Interviewer: The target is a DUF86 domain-containing protein from Saccharopolyspora.

Target sequence: MLIVAEEGTALDSIDVSAPLRAMVRYGEMALEITPADRADLDSEIDEAALAQCLIIMGDAGKALPASFREENEHIPWTDMIELRDRLRHRYWETTAGLLWREAQAIPRLLPQIRAILGSVESR

Starting nanobody, numbered sequentially: QVQLVESGGGLVQPGGSLRLSCAASRSLSSFVVLGWYRQAPGKERESVASHYSYDFALYADSVKGRFTISRDNAKNTVYLQMNSLKPEDTAVYYCTTRDRETKRLSWGQGTQVTVSS

Designer: The structures and binding effects we discuss are all computed, not measured.

Interviewer: The first mutant changes the nanobody's Tyr52 to Arg and Tyr59 to Phe. Tyr52, in CDR2, packs against the target's Ile33 and Ala49 and hydrogen-bonds to Asp46 and the Ile45 backbone. Tyr59 only grazes Ile45. What is the expected affinity change?

Designer: A large predicted decrease, with no reliable pose. Losing the well-connected Tyr52 is the likelier cause, though the pairing leaves that open.

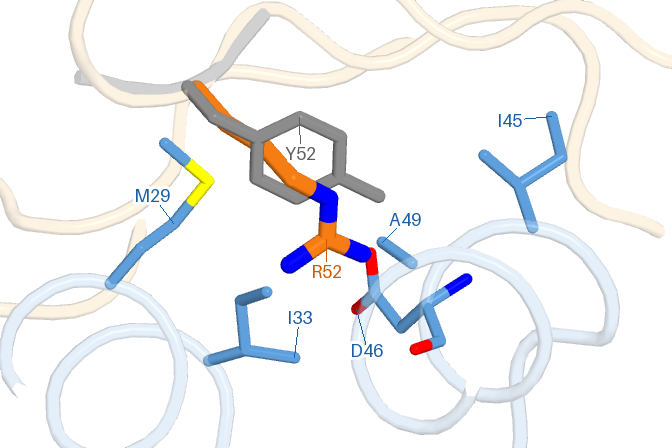
Tyr52 to Arg, laid onto the earlier pose near the target's Ile33, Ile45 and Asp46, with the old side chain gray, the new one orange and target residues blue. Dashes in these pictures mark polar contacts in a single prediction; the text goes by what most predictions agree on, which may be fewer bonds.

Interviewer: Next come Tyr54 to Val and Tyr59 to Phe. Tyr54, also in CDR2, rests on the target's Arg25 and Met29 and hydrogen-bonds to Glu28. Is this a downgrade from the template, our best design so far?

Designer: Yes, a predicted downgrade. The binding mode is uncertain, so contacts cannot tell us which mutation is responsible.

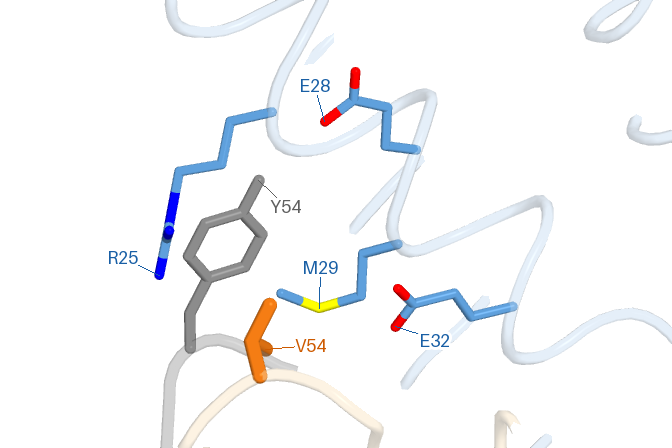
Tyr54 to Val, with the target's Arg25, Glu28 and Met29.

Interviewer: Take Tyr52 to Ile with Arg98 to Val. Arg98, in CDR3, forms a salt bridge with the target's Asp46. Should I expect binding to stay intact or change?

Designer: Expect a change, much for the worse, and no trustworthy pose. Both old side chains bond to Asp46 and neither replacement can, but their effects cannot be separated.

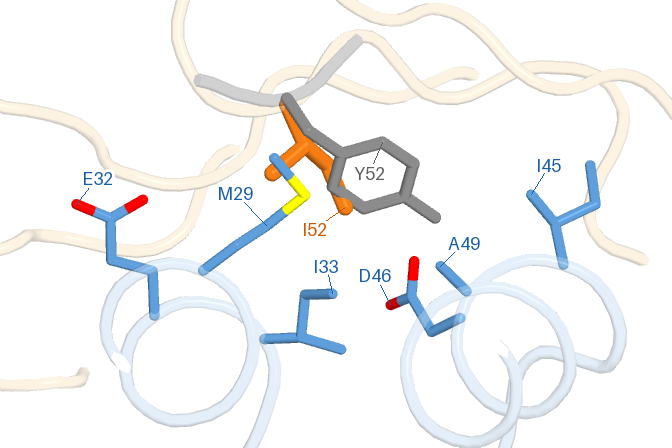
Tyr52 to Ile, laid onto the earlier pose near the target's Ile33, Asp46 and Ala49.

Interviewer: Describe binding with Leu58 to Asn and Arg98 to Tyr. Leu58, in CDR2, lies against the target's Ile45 and Ala49.

Designer: It is predicted to be far weaker than the template's, with the pose unresolved. Polar asparagine may suit that greasy patch poorly, or tyrosine may be too bulky at 98.

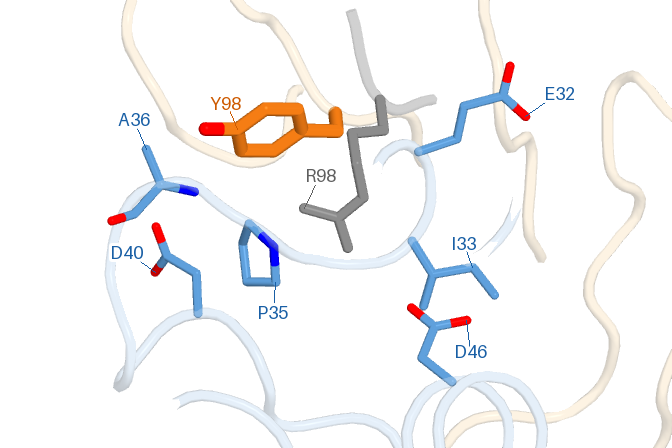
Arg98 to Tyr, laid onto the earlier pose near the target's Ile33, Pro35 and Asp46.

Interviewer: Now Tyr54 to Asn, at the position facing the target's Arg25, Glu28 and Met29, and Leu105 to Lys, a CDR3 position with no lasting target contact. What affinity change is expected?

Designer: An increase, so this becomes the template. Asn54 gives up the tyrosine's contacts, while Lys105 makes a salt bridge with the target's Asp42 and a hydrogen bond to the Asp40 backbone. The binder's Lys103 also gains packing on Ala36, though Tyr52 loses its bond to the Ile45 backbone. A positive charge beside that acidic loop plausibly helps, but neither mutation is tested alone.

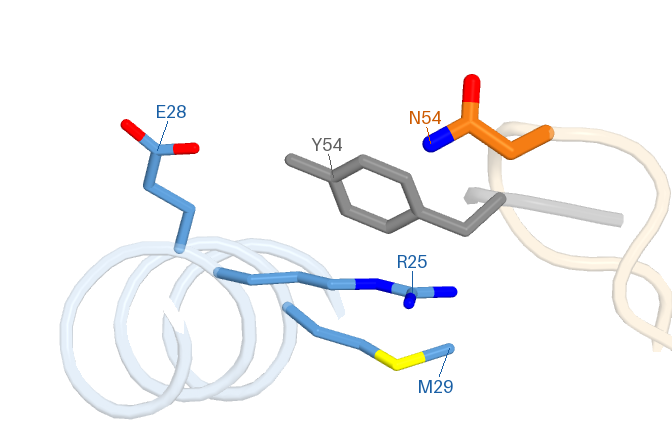
Tyr54 to Asn, with the target's Arg25, Glu28 and Met29.

Interviewer: Consider Ser50 to Leu with Arg98 to Tyr. Ser50, in CDR2, hydrogen-bonds to the target's Asp46. Besides its salt bridge, Arg98 now touches Pro35 and bonds to the backbone of Glu32 and Ile33. Should we call this a downgrade?

Designer: Yes, a large one in the predictions, with no dependable pose. Leucine cannot replace the serine's hydrogen bond and may crowd Asp46. Tyr98 is again a suspect too.

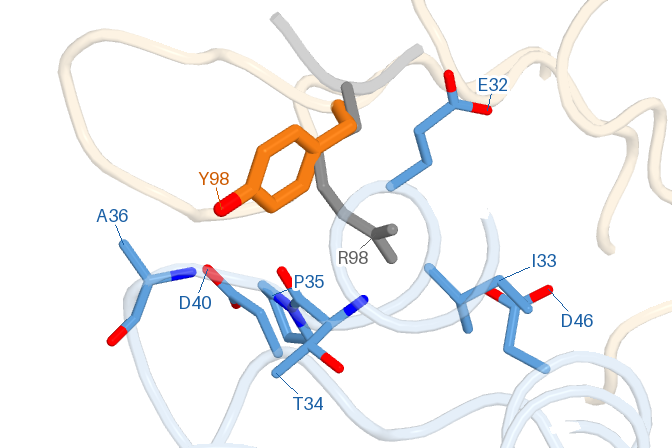
Arg98 to Tyr, laid onto the earlier pose near the target's Glu32, Ile33, Pro35 and Asp46.

Interviewer: Does Arg98 to Leu on its own, at that same site, leave binding intact or change it?

Designer: It changes predicted binding greatly for the better, and is carried forward. Leu98 keeps the packing on the target's Pro35 and drops the salt bridge and backbone bonds. The binder's Lys103 gains a backbone-to-backbone hydrogen bond with Ala36, and Lys105 settles against Asp40, while Leu58 leaves Ala49. I infer that leucine suits the nonpolar surface around Pro35, where arginine's bonds may not repay the cost of stripping water from its charge.

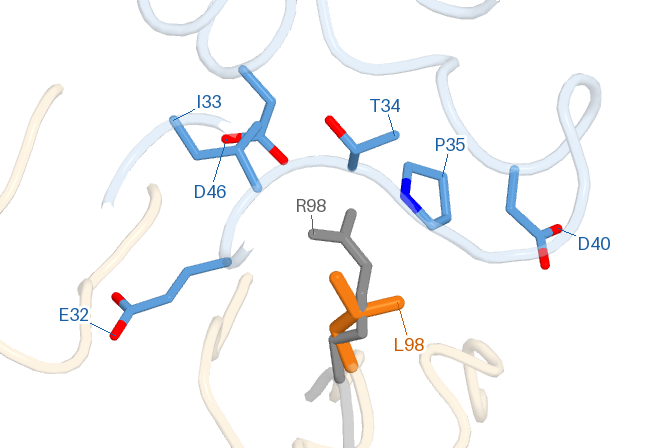
Arg98 to Leu, with the target's Ile33, Pro35 and Asp46.

Interviewer: How does Tyr52 to Gln compare with the template? The tyrosine currently packs against the target's Ile33 and hydrogen-bonds to Asp46.

Designer: It is modelled to bind much more weakly. Gln52 still bonds to Asp46 but misses Ile33, and new packing by the binder's Val33 and Lys103 does not compensate. The hydrogen bond seems insufficient without the ring.

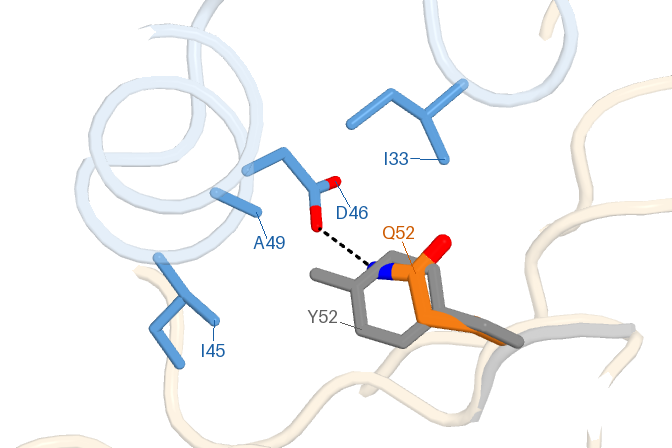
Tyr52 to Gln, with the target's Ile33 and Asp46.

Interviewer: Next are Val32 to Thr in CDR1 and Ser53 to Thr in CDR2. The valine touches the target's Glu32, and the serine hydrogen-bonds to it. What is the expected effect on affinity?

Designer: A predicted increase, and both join the template. Thr32 keeps the packing and adds a hydrogen bond to the backbone of the target's Glu32. Thr53 keeps its hydrogen bond and adds packing. Threonine's hydroxyl and methyl probably let each position do both jobs, though the credit belongs to the pair.

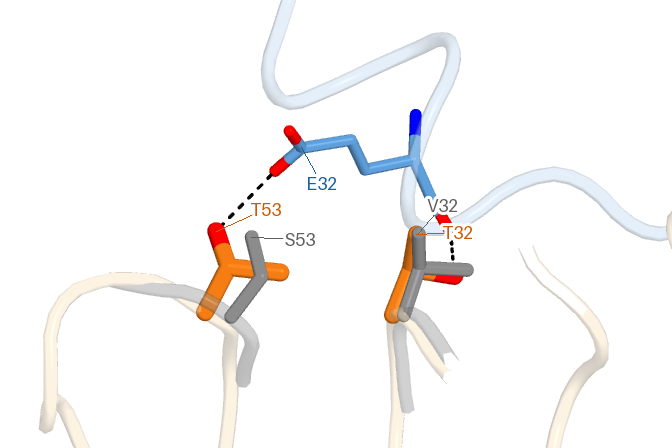
Val32 to Thr and Ser53 to Thr, with the target's Glu32.

Interviewer: What about Asp55 to Gly with Leu98 to Arg? Asp55, in CDR2, has no persistent target contact, and Leu98 now sits against the target's Ile33 and Pro35. Is that a step down?

Designer: Yes, a large predicted drop. Gly55 makes no steady contact either. Arg98 regains the Asp46 salt bridge, but the binder's Tyr37 loses its packing on Asp42 and Ser43, and Lys103 its backbone bond with Ala36. That fits the earlier preference for leucine, although glycine may also loosen CDR2.

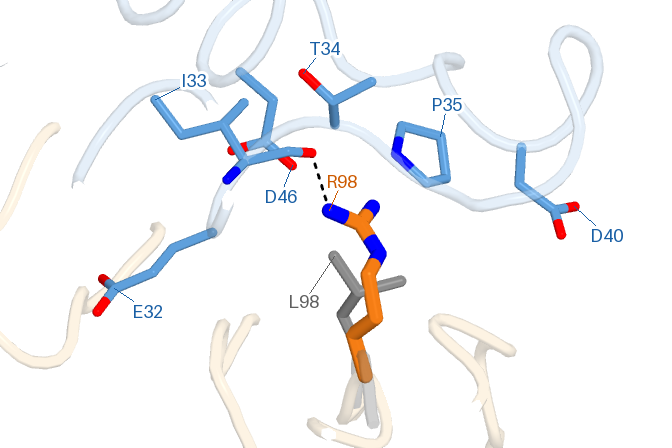
Leu98 to Arg, with the target's Ile33, Pro35 and Asp46.

Interviewer: Tyr59 to Val comes with Thr102 to Met, in CDR3. The old residues just brush the target's Ile45 and Ala36, respectively. Should I expect binding to change?

Designer: Yes, for the worse in the model. Both replacements remain marginal. Elsewhere, Leu98 loses the target's Ile33 and Tyr52 gains packing on Asp46, which does not clearly explain the decline.

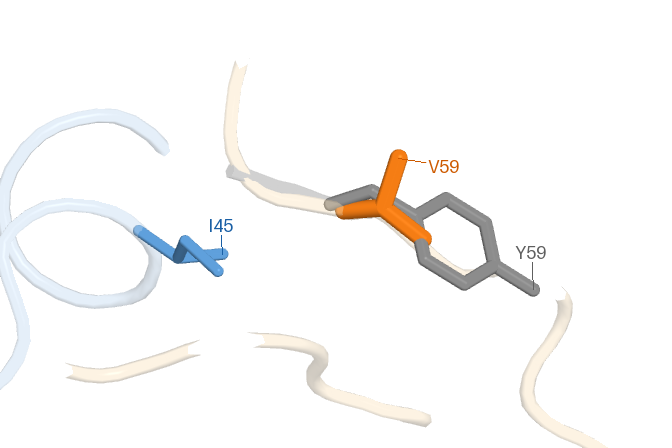
Tyr59 to Val, with the target's Ile45.

Interviewer: Describe the mutant with Leu58 to Asn and Arg100 to Glu. Leu58 packs against the target's Ile45, and Arg100, in CDR3, now hardly reaches Glu32.

Designer: It is predicted to bind more weakly than the template. Asn58 still meets Ile45, and Glu100 holds no steady contact. An amide may be a poorer partner for isoleucine, or the acidic target surface may repel the glutamate.

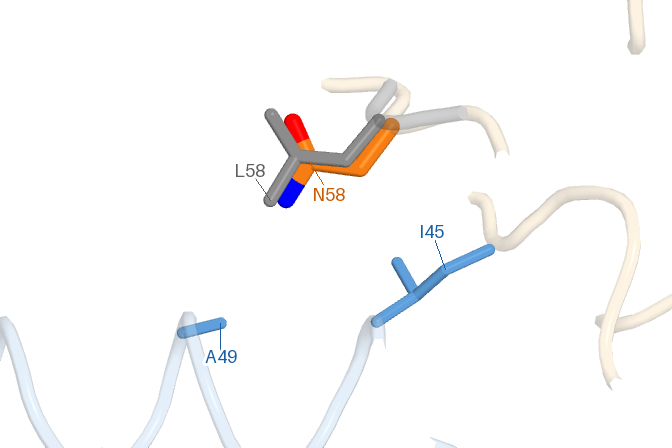
Leu58 to Asn, with the target's Ile45 and Ala49.

Interviewer: What affinity change is expected for Tyr52 to Arg with Leu58 to Pro? The tyrosine engages the target's Ile33 and Asp46, and the leucine Ile45.

Designer: A large decrease. Arg52 touches Ile33 and forms a salt bridge with Asp46, and Pro58 still meets Ile45. However, the binder's Ser47 loses its packing on Ile45, and Phe56 comes off Met29. Proline may distort the strand, or arginine may substitute poorly for the ring.

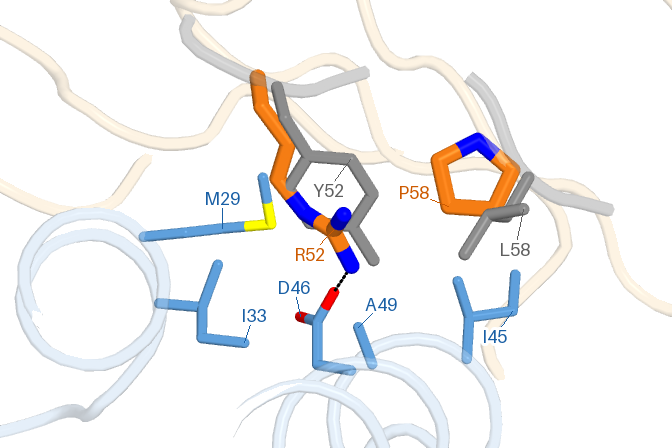
Tyr52 to Arg and Leu58 to Pro, with the target's Met29, Ile33, Ile45 and Asp46.

Interviewer: Would Tyr52 to Trp alone, facing the target's Ile33 and Asp46, count as a downgrade?

Designer: Yes, a predicted one, though milder than with glutamine. Trp52 spreads across Met29, Ile33 and Ala49 but loses the Asp46 hydrogen bond, and the binder's Thr53 stops packing on Glu32. This site appears to want both a ring and a well-placed hydroxyl.

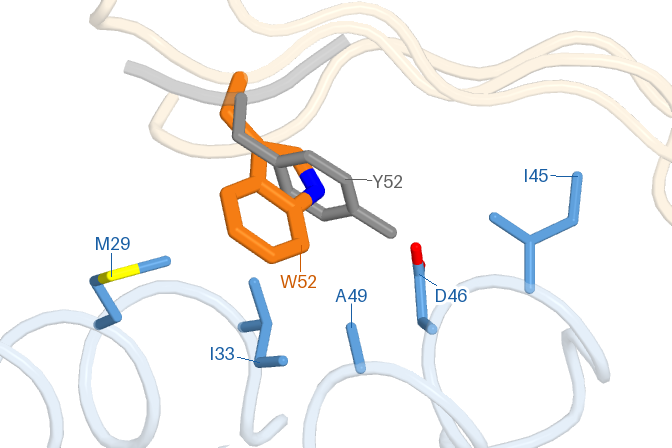
Tyr52 to Trp, with the target's Met29, Ile33, Asp46 and Ala49.

Interviewer: Now Asn54 to Arg and Leu58 to Ile. Asn54 only skims the target's Arg25, while Leu58 rests on Ile45. Does binding hold or shift?

Designer: It is predicted to hold about level, so the template stays. Ile58 keeps the Ile45 contact. Arg54 forms salt bridges with the target's Glu28 and Glu32 and touches Met29, but it also approaches Arg25. Repulsion there may cancel the attraction.

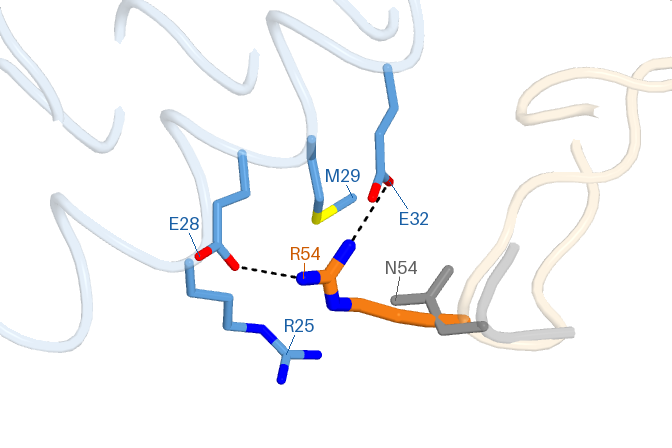
Asn54 to Arg, with the target's Arg25, Glu28, Met29 and Glu32.

Interviewer: Tyr59 to Asp replaces a residue that makes only glancing contact with the target's Ile45. How does it compare?

Designer: Modelled binding is much like the template's, and the mutation is not kept. Asp59 is just as peripheral. The binder's Ala60 gains packing on Ile45 as Ser47 loses it, and Leu98 slips off Ile33. The tyrosine apparently contributes little directly.

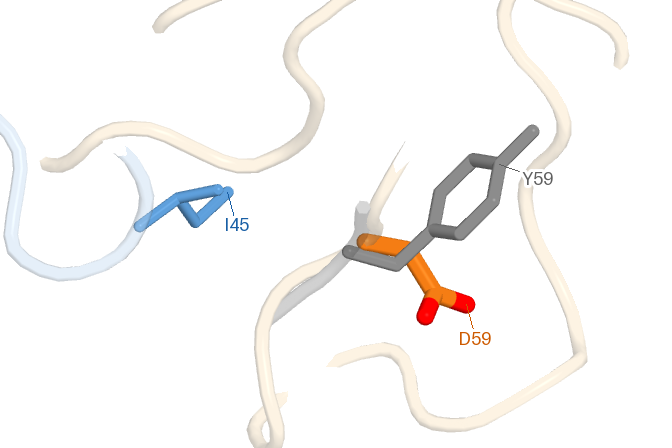
Tyr59 to Asp, with the target's Ile45.

Interviewer: And the expected affinity change for Leu58 to His, at the position packed against the target's Ile45?

Designer: None to speak of, so leucine stays. His58 barely reaches Ile45, and the binder's Phe56 leaves Met29 while Tyr52 picks up Ala49. Close packing at 58 seems dispensable.

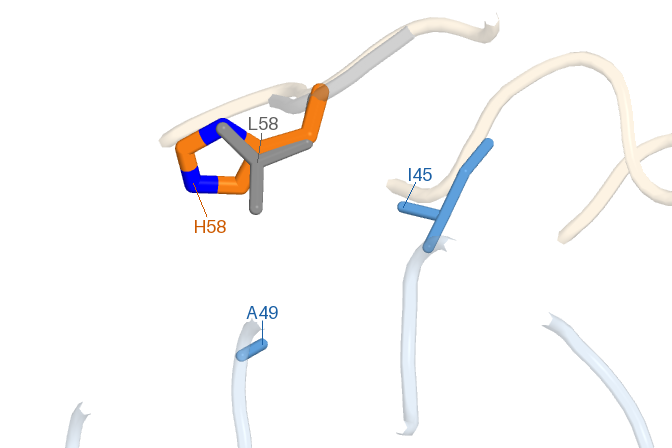
Leu58 to His, with the target's Ile45 and Ala49.

Interviewer: Which design comes out best overall?

Designer: The template carrying Val32 to Thr, Ser53 to Thr, Tyr54 to Asn, Arg98 to Leu and Leu105 to Lys. It is predicted to bind far better than the starting nanobody, with a confidently modelled interface.

Its sequence: QVQLVESGGGLVQPGGSLRLSCAASRSLSSFTVLGWYRQAPGKERESVASHYTNDFALYADSVKGRFTISRDNAKNTVYLQMNSLKPEDTAVYYCTTLDRETKRKSWGQGTQVTVSS

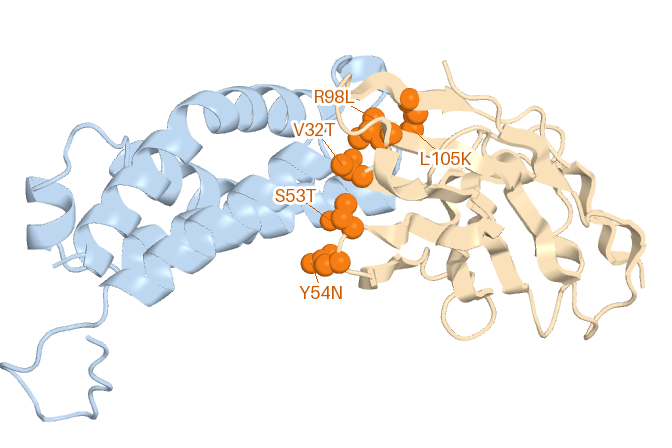
The whole final complex, with the target pale blue, the binder pale orange and side chains that differ from the start as orange spheres.

Interviewer: So what does this target want from a binder?

Designer: The predictions favor tyrosine at binder position 52, with its ring on the target's Ile33 and its hydroxyl joining Ser50 at Asp46. They favor leucine at 98, against Ile33 and Pro35. Threonines at 32 and 53 suit the target's Glu32, and lysine at 105 suits Asp40 and Asp42, though those gains come from paired mutations.

The best design also uses Lys103 along the target's Leu31, Pro35 and Ala36, and Phe56 on Met29. Its framework contributes too, with Tyr37 and Ser47 holding the stretch from Asp42 to Ile45. Binder positions 54, 58 and 59 tolerate some substitutions.

The predictions argue against replacing Tyr52 or restoring Arg98 and, less conclusively, against bulk at 50, tyrosine at 98, asparagine or proline at 58, and a negative charge at 100. Even on this acidic surface, a salt bridge is no guarantee: the largest predicted gain comes from giving one up for a nonpolar side chain.